User: How can a small helical binder cover a protein surface that mixes greasy side chains with serines and charges? Burying the former releases water, but burying the latter costs energy unless they find partners. The target is a bacterial GFA family protein.

Target: MATFQEIKGSCFCGANQFAITEPAVDTHHCHCSICRRLQGAAFVTLSIFPKSGFGWTKGGDLQRFSSSDQVHRNRCKNCGSPLTINLDALPDLVAISRACIDPAADTGHPDETLRHAFWPDRVPWLELNDNVRKAAGFDK

Starting minibinder: NRLKEGEAIVDELLEELKKLVKKADVASEEEIEKYEKAVSKMEKTLDKISKEAEAVEENLEEKIALLPMIFYAQDLIREIREKLRRKKQ

A model of the two together, with the target as the first chain:
Amino acid sequence: MATFQEIKGSCFCGANQFAITEPAVDTHHCHCSICRRLQGAAFVTLSIFPKSGFGWTKGGDLQRFSSSDQVHRNRCKNCGSPLTINLDALPDLVAISRACIDPAADTGHPDETLRHAFWPDRVPWLELNDNVRKAAGFDK
Amino acid sequence: NRLKEGEAIVDELLEELKKLVKKADVASEEEIEKYEKAVSKMEKTLDKISKEAEAVEENLEEKIALLPMIFYAQDLIREIREKLRRKKQ
């Protein structure tokens, strides 16, 4: 039986470091305007993990910005790296900025979850020619 | 089912909110109150759907598909209100 290999990540400065011991339930490229503006990027890759498999190995006292009553976006207080997103309505899950996870790591997400979410909201100045599924909304 | 009905409504609201974000940038004084009322009405609908979705214990996959759309819509509402508030100053 294959077991999930522990994966690690951190903010840019290393003040916050984490480990993940359970596979992601979802990975997607988010093109929504909120994610683009809050992270200063053309799109944001997020992997969603069970909180039960997520732990801080260093730090973990983050700068929180609540973009709405339900959505809490957390970043490093020192370097500003966006690290996690918590959803009050999904309290057992944590979304993690894929860019802050070891780039070689296998997140273990089911293959069918990978997609460009909110594809119509993508910026016009970046051309993407991958074979990854494009969804009009979050999943479809 | 109830989650799929909510999804269709949220999808329509999200499209309306995206249009309203752009309209809020150029809102006239006469339009501000109109857009504030529209946002408040959409917010009430979103809150009802969000509460119904949170109460559902089954169909986690459908719940995961719906909630981020609701949350995007709520974030857009906050953005619209900030734009309108600035125009009132």

Expert: It has to match both shape and polarity. Every structure and effect described here is a prediction, with no binding measurements behind it. Each candidate carries swaps in the binder and is compared with the parent sequence, the best design up to that point.

User: What does E54→F + A65→Y + L76→T do?

Expert: The calculation strongly disfavors it. In the parent sequence, E54 rests against target A89, A65 grazes target F138 and D139, and L76 grazes target S33 and I34. The candidate cannot be placed reliably, and any of the swaps could be responsible.

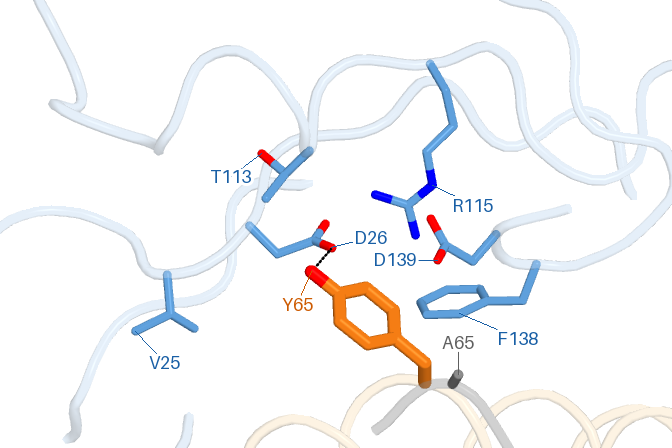
A65→Y near target F138 and D139, with the old side chain gray, the new one orange and target residues blue. Dashes in these pictures mark polar contacts in a single prediction; the text goes by what most predictions agree on, which may be fewer bonds.

User: And M69→L + Y72→W?

Expert: Predicted binding is greatly reduced, with no dependable pose. Both original residues, on the third helix, touch target F118. Y72 also meets target C32 and I34 and hydrogen-bonds to target S33 and D121. Tryptophan is bulkier and lacks the hydroxyl, a plausible but unisolated cause.

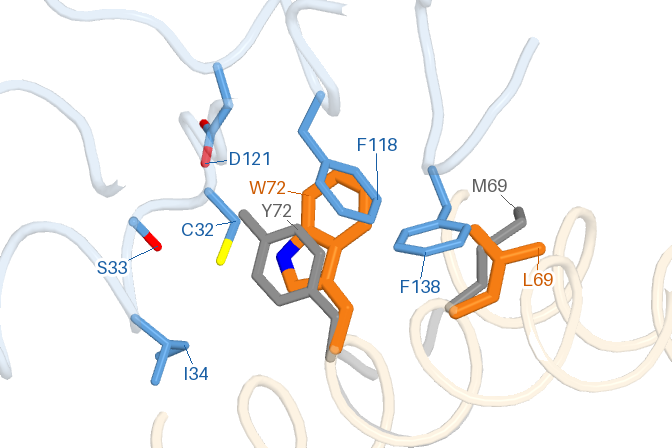
M69→L and Y72→W beside target S33, I34, F118 and D121.

User: How about R78→T alone?

Expert: Predicted binding is essentially unchanged. Arginine lies against target F65 and S67 and hydrogen-bonds to the target backbone at S66 and S67. Threonine holds no lasting contact, while binder K63 picks up target L90. The arginine's bonds appear dispensable.

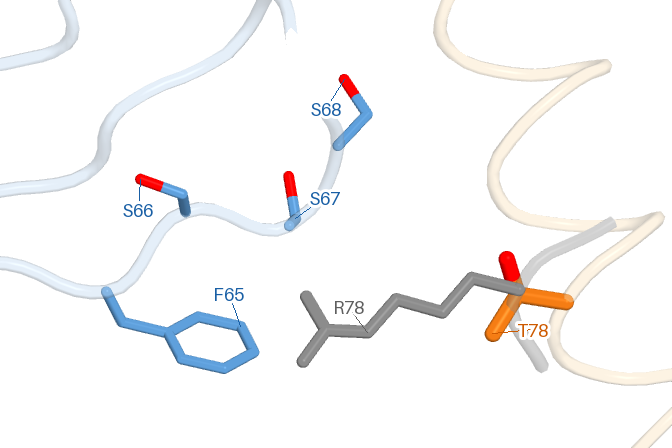
R78→T beside target F65, S66 and S67.

User: What about A65→G + L67→I + D75→F?

Expert: This candidate is disfavored, and its position on the target is uncertain. L67 normally covers target A89 and L90. D75 touches target I34, hydrogen-bonds to target S67 and S68, and forms a salt bridge with target R73. Phenylalanine cannot make those polar bonds, though glycine may also loosen the helix.

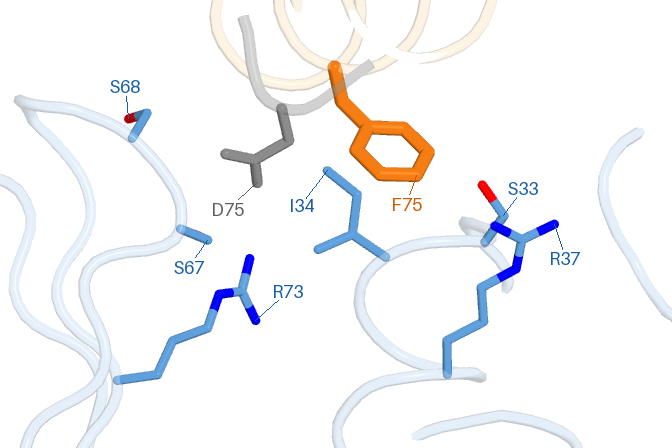
D75→F among target I34, S67, S68 and R73.

User: What happens with Y72→L by itself?

Expert: Predicted binding drops sharply, and no credible pose emerges. This single swap isolates the tyrosine's importance. Leucine is hydrophobic too, so the site probably needs the ring's shape, the hydrogen bonds to target S33 and D121, or both.

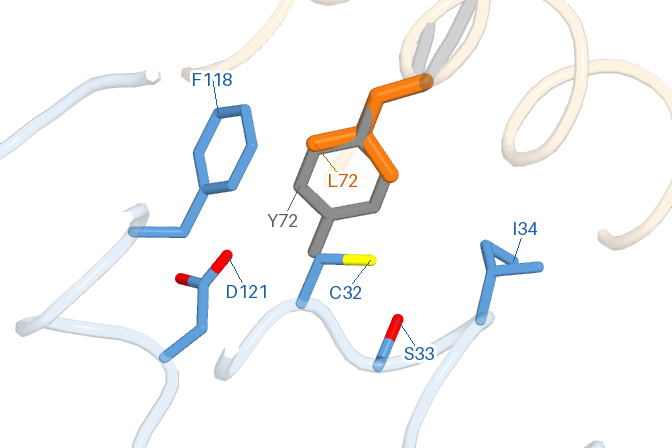
Y72→L overlaid on the parent sequence's pose, near target S33, I34, F118 and D121.

User: And A8→V + P68→L + Q74→M?

Expert: The calculation favors it, and it becomes the parent sequence. L68 keeps proline's contact with target F138 and adds target L87, while binder K63 and I64 gain target L90. V8 stays off the interface, and M74 loses glutamine's faint contact with target S68 and Q70. Replacing proline may steady the third helix, but the credit belongs to the set.

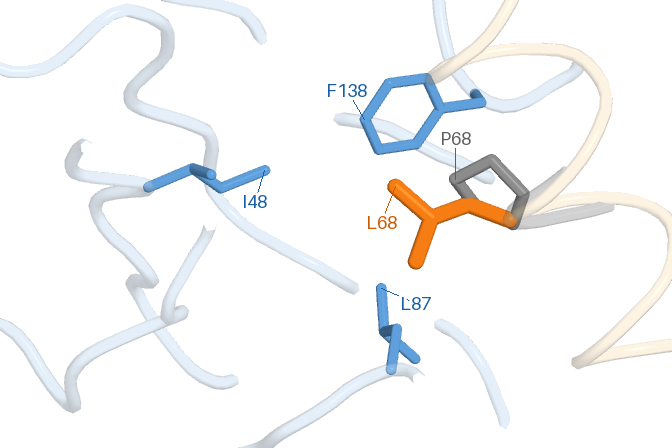
P68→L beside target I48, L87 and F138.

User: How does Y72→R + E79→D fare?

Expert: It is heavily disfavored, with no trustworthy pose. Arginine could in principle pair with target D121, but it gives up the aromatic ring. Aspartate also shortens the side chain that forms a salt bridge with target R37, so the causes are mixed.

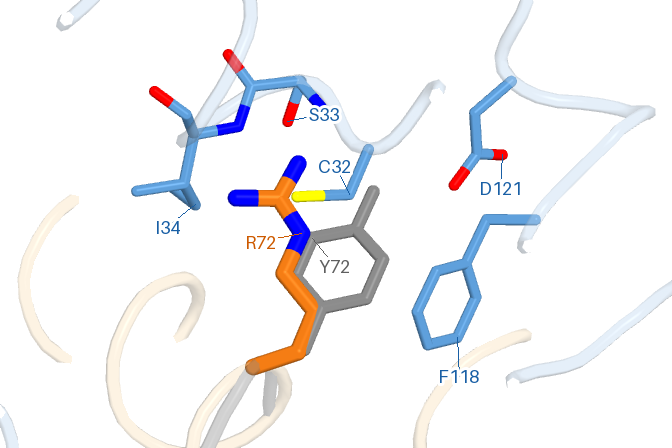
Y72→R overlaid on the parent sequence's pose, near target S33, F118 and D121.

User: What of L14→I + A65→Y + Y72→V?

Expert: Predicted binding falls steeply, and the placement is unresolved. L14 only brushes target F118, while A65 now sits against target F138, where tyrosine might crowd. Valine offers neither Y72's reach nor its hydroxyl, which fits the leucine result without proving the cause.

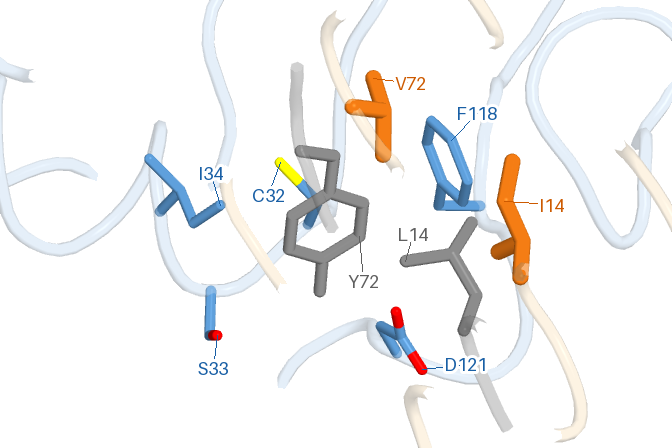
L14→I and Y72→V near target C32, I34 and F118.

User: And K4→R + L67→V + R78→G?

Expert: The calculation is indifferent, so the parent sequence stays. Position 4 is off the interface either way, and V67 still covers target A89 and L90. G78 gives up the arginine's contacts, again suggesting that they matter little.

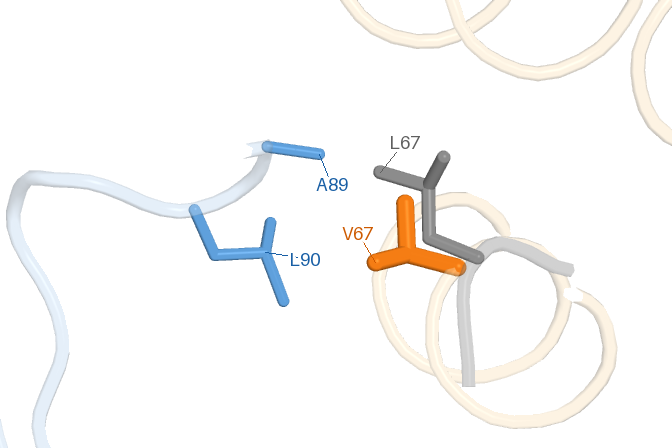
L67→V beside target A89 and L90.

User: What does L68→M do?

Expert: Predicted binding improves, and M68 is carried forward. Methionine keeps target F138 but loses target L87. Binder F71 gains target L90 and D75 gains hydrogen bonds to target S68, while M69 loses target F138 and R78 loses a backbone bond. The flexible side chain may let the helix seat better, though these mixed changes do not settle the reason.

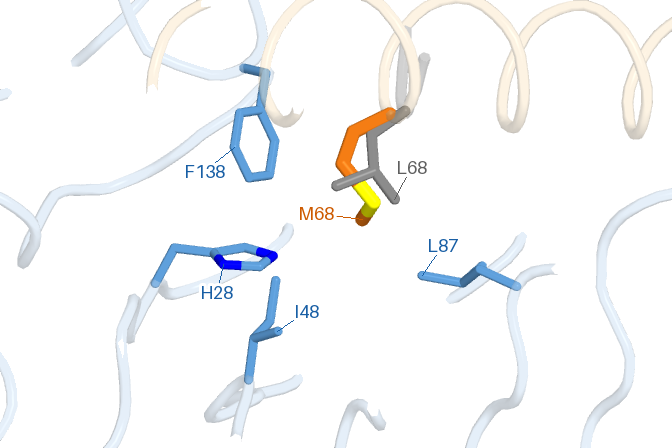
L68→M near target I48, L87 and F138.

User: How about S50→M + R78→T?

Expert: The pair is favored and joins the parent sequence. On the second helix, serine merely skims target A89, whereas methionine lies against both A89 and target Q70. Binder M74 now meets Q70 too. T78 trades arginine's contacts for a hydrogen bond to the backbone of target S67. R78→T was neutral in the starting design, but M50 is untested alone, so the credit remains open.

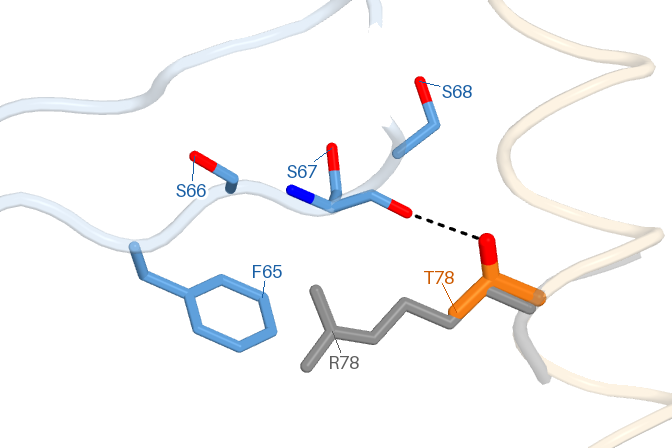
R78→T alongside target S66, S67 and S68.

User: What about M68→P + M74→Q?

Expert: Predicted binding is much reduced. P68 still touches target F138, but Q74 only grazes target S68 and Q70, where methionine made firm contact with Q70. Binder M50 and E54 both lose target A89. Proline lacks a backbone NH and may distort the helix, although the glutamine could contribute.

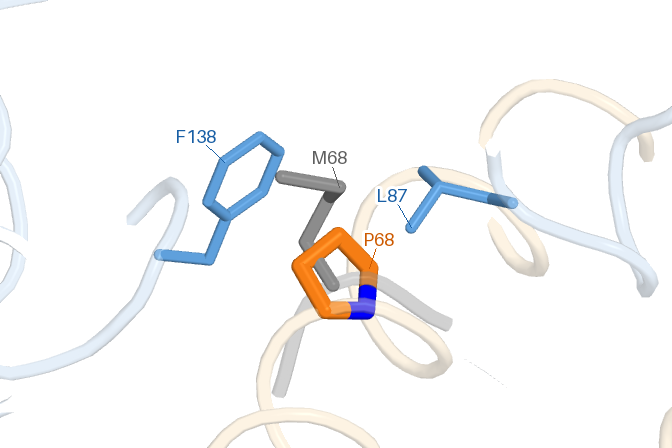
M68→P beside target L87 and F138.

User: And Y72→M + M74→N + T78→S?

Expert: The calculation disfavors this by a wide margin. M72 retains only target F118, with no hydrogen bonds, and N74 and S78 make no persistent contact. Binder F71 also loses target A89 and L90. M69 gains target G137 and F138, apparently too little to compensate.

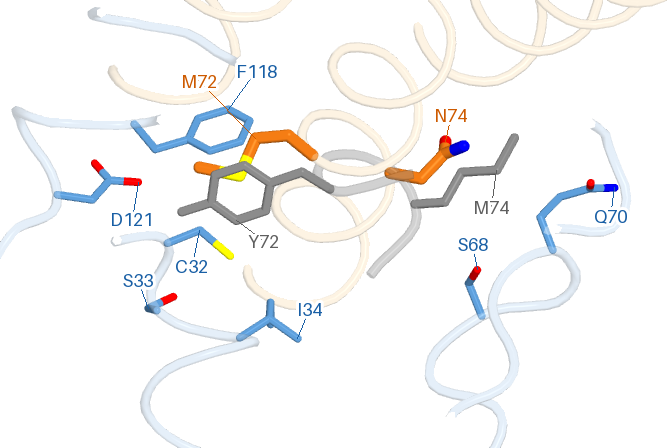
Y72→M and M74→N near target S33, Q70, F118 and D121.

User: What comes of D75→L + T78→S?

Expert: A large reduction in predicted binding, with no reliable pose. Leucine is close to aspartate in size but cannot bond to target S67, S68 or R73. Serine removes a methyl from T78, which bonds to the target backbone. Since position 78 has tolerated bigger changes, losing D75 is the likelier cause, though it is not isolated.

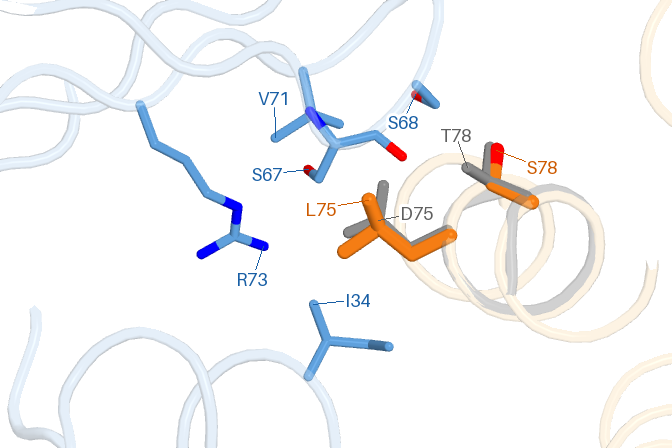
D75→L and T78→S overlaid on the parent sequence's pose, near target S67, S68 and R73.

User: And A65→S?

Expert: Predicted binding holds about level, and alanine stays. Its contact with target F138 gives way to serine's light touch on F138 and target D139. A small polar side chain seems acceptable here.

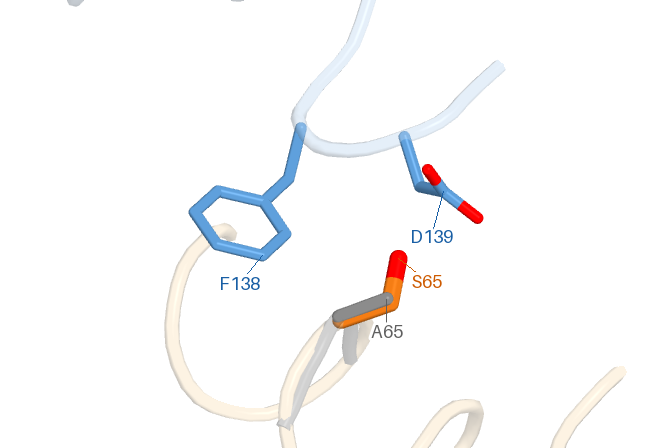
A65→S beside target F138 and D139.

User: How does A65→W + D75→F + E79→D do?

Expert: It is strongly disfavored, and the binder finds no convincing placement. Tryptophan adds bulk where alanine meets target F138, phenylalanine removes the charge facing target R73, and aspartate shortens the reach to target R37. Their effects cannot be separated.

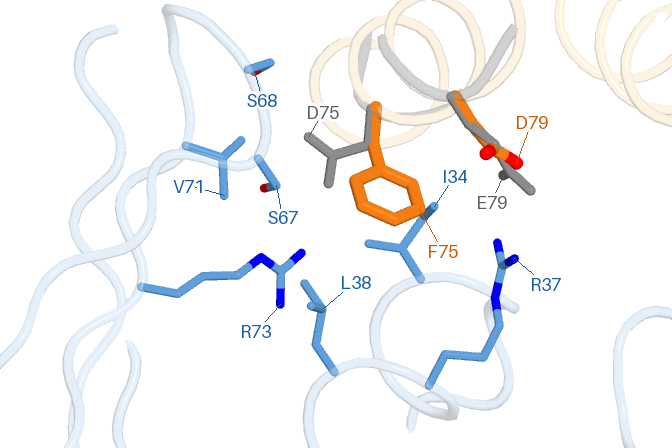
D75→F and E79→D overlaid on the parent sequence's pose, near target R37, S67 and R73.

User: What about L20→I + I64→L + Y72→K?

Expert: Predicted binding suffers badly. Position 20 remains off the interface. L64 keeps target F138 but exchanges target L90 and L93 for D26 and I48. K72 touches target F118 and forms a salt bridge with target D121, yet loses target C32, S33 and I34, and binder K18 loses its own bridge to D121. The new charge pair thus seems only to displace an existing one.

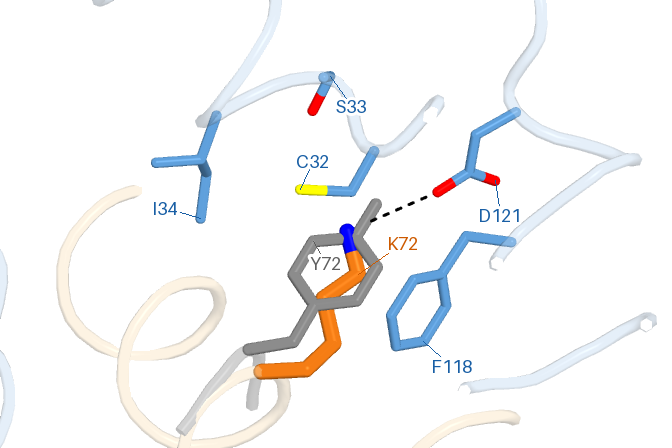
Y72→K near target S33, I34, F118 and D121.

User: And M68→F + T78→E?

Expert: There is no real change in predicted binding, so neither swap is kept. F68 reaches target I48, L87 and L90 as well as F138. E78 leans on target S68 instead of bonding to the backbone of target S67. The contacts do not explain why broader coverage brings no gain.

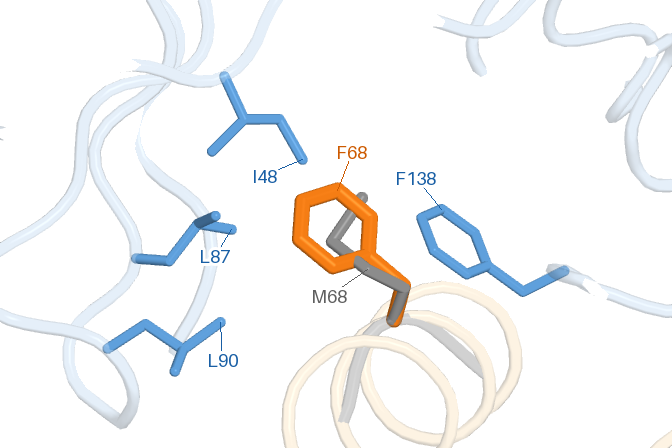
M68→F among target I48, L87, L90 and F138.

User: Which design comes out best, and what does this target want?

Expert: The best carries A8→V + S50→M + P68→M + Q74→M + R78→T. The calculation strongly favors it over the start and models its interface with confidence.

Final sequence: NRLKEGEVIVDELLEELKKLVKKADVASEEEIEKYEKAVSKMEKTLDKIMKEAEAVEENLEEKIALLMMIFYAMDLITEIREKLRRKKQ

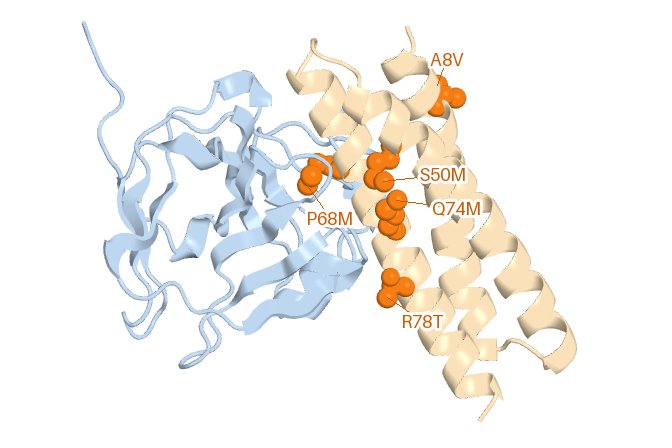
The final complex, with the target pale blue, the binder pale orange and side chains that differ from the start as orange spheres.

The predictions favor a third helix that pairs precise polar bonds with hydrophobic coverage. They favor tyrosine at binder position 72, its ring against target C32, I34 and F118 and its hydroxyl able to bond to target S33 and D121. Aspartate at 75 suits target S67, S68 and R73, though it is never swapped alone. Binder K18 and E79 add salt bridges to target D121 and R37.

For coverage, binder I64, L67, M68, M69 and F71 spread over target L87, A89, L90, L93, F118 and F138, while M50 and M74 meet target Q70. At 68, methionine is favored over leucine. Position 65 accepts alanine or serine, and 78 is permissive.

The predictions argue against replacing Y72. On the evidence of combined swaps only, they also discourage hydrophobic residues at 75, large aromatics at 65, a shorter acid at 79 and proline at 68.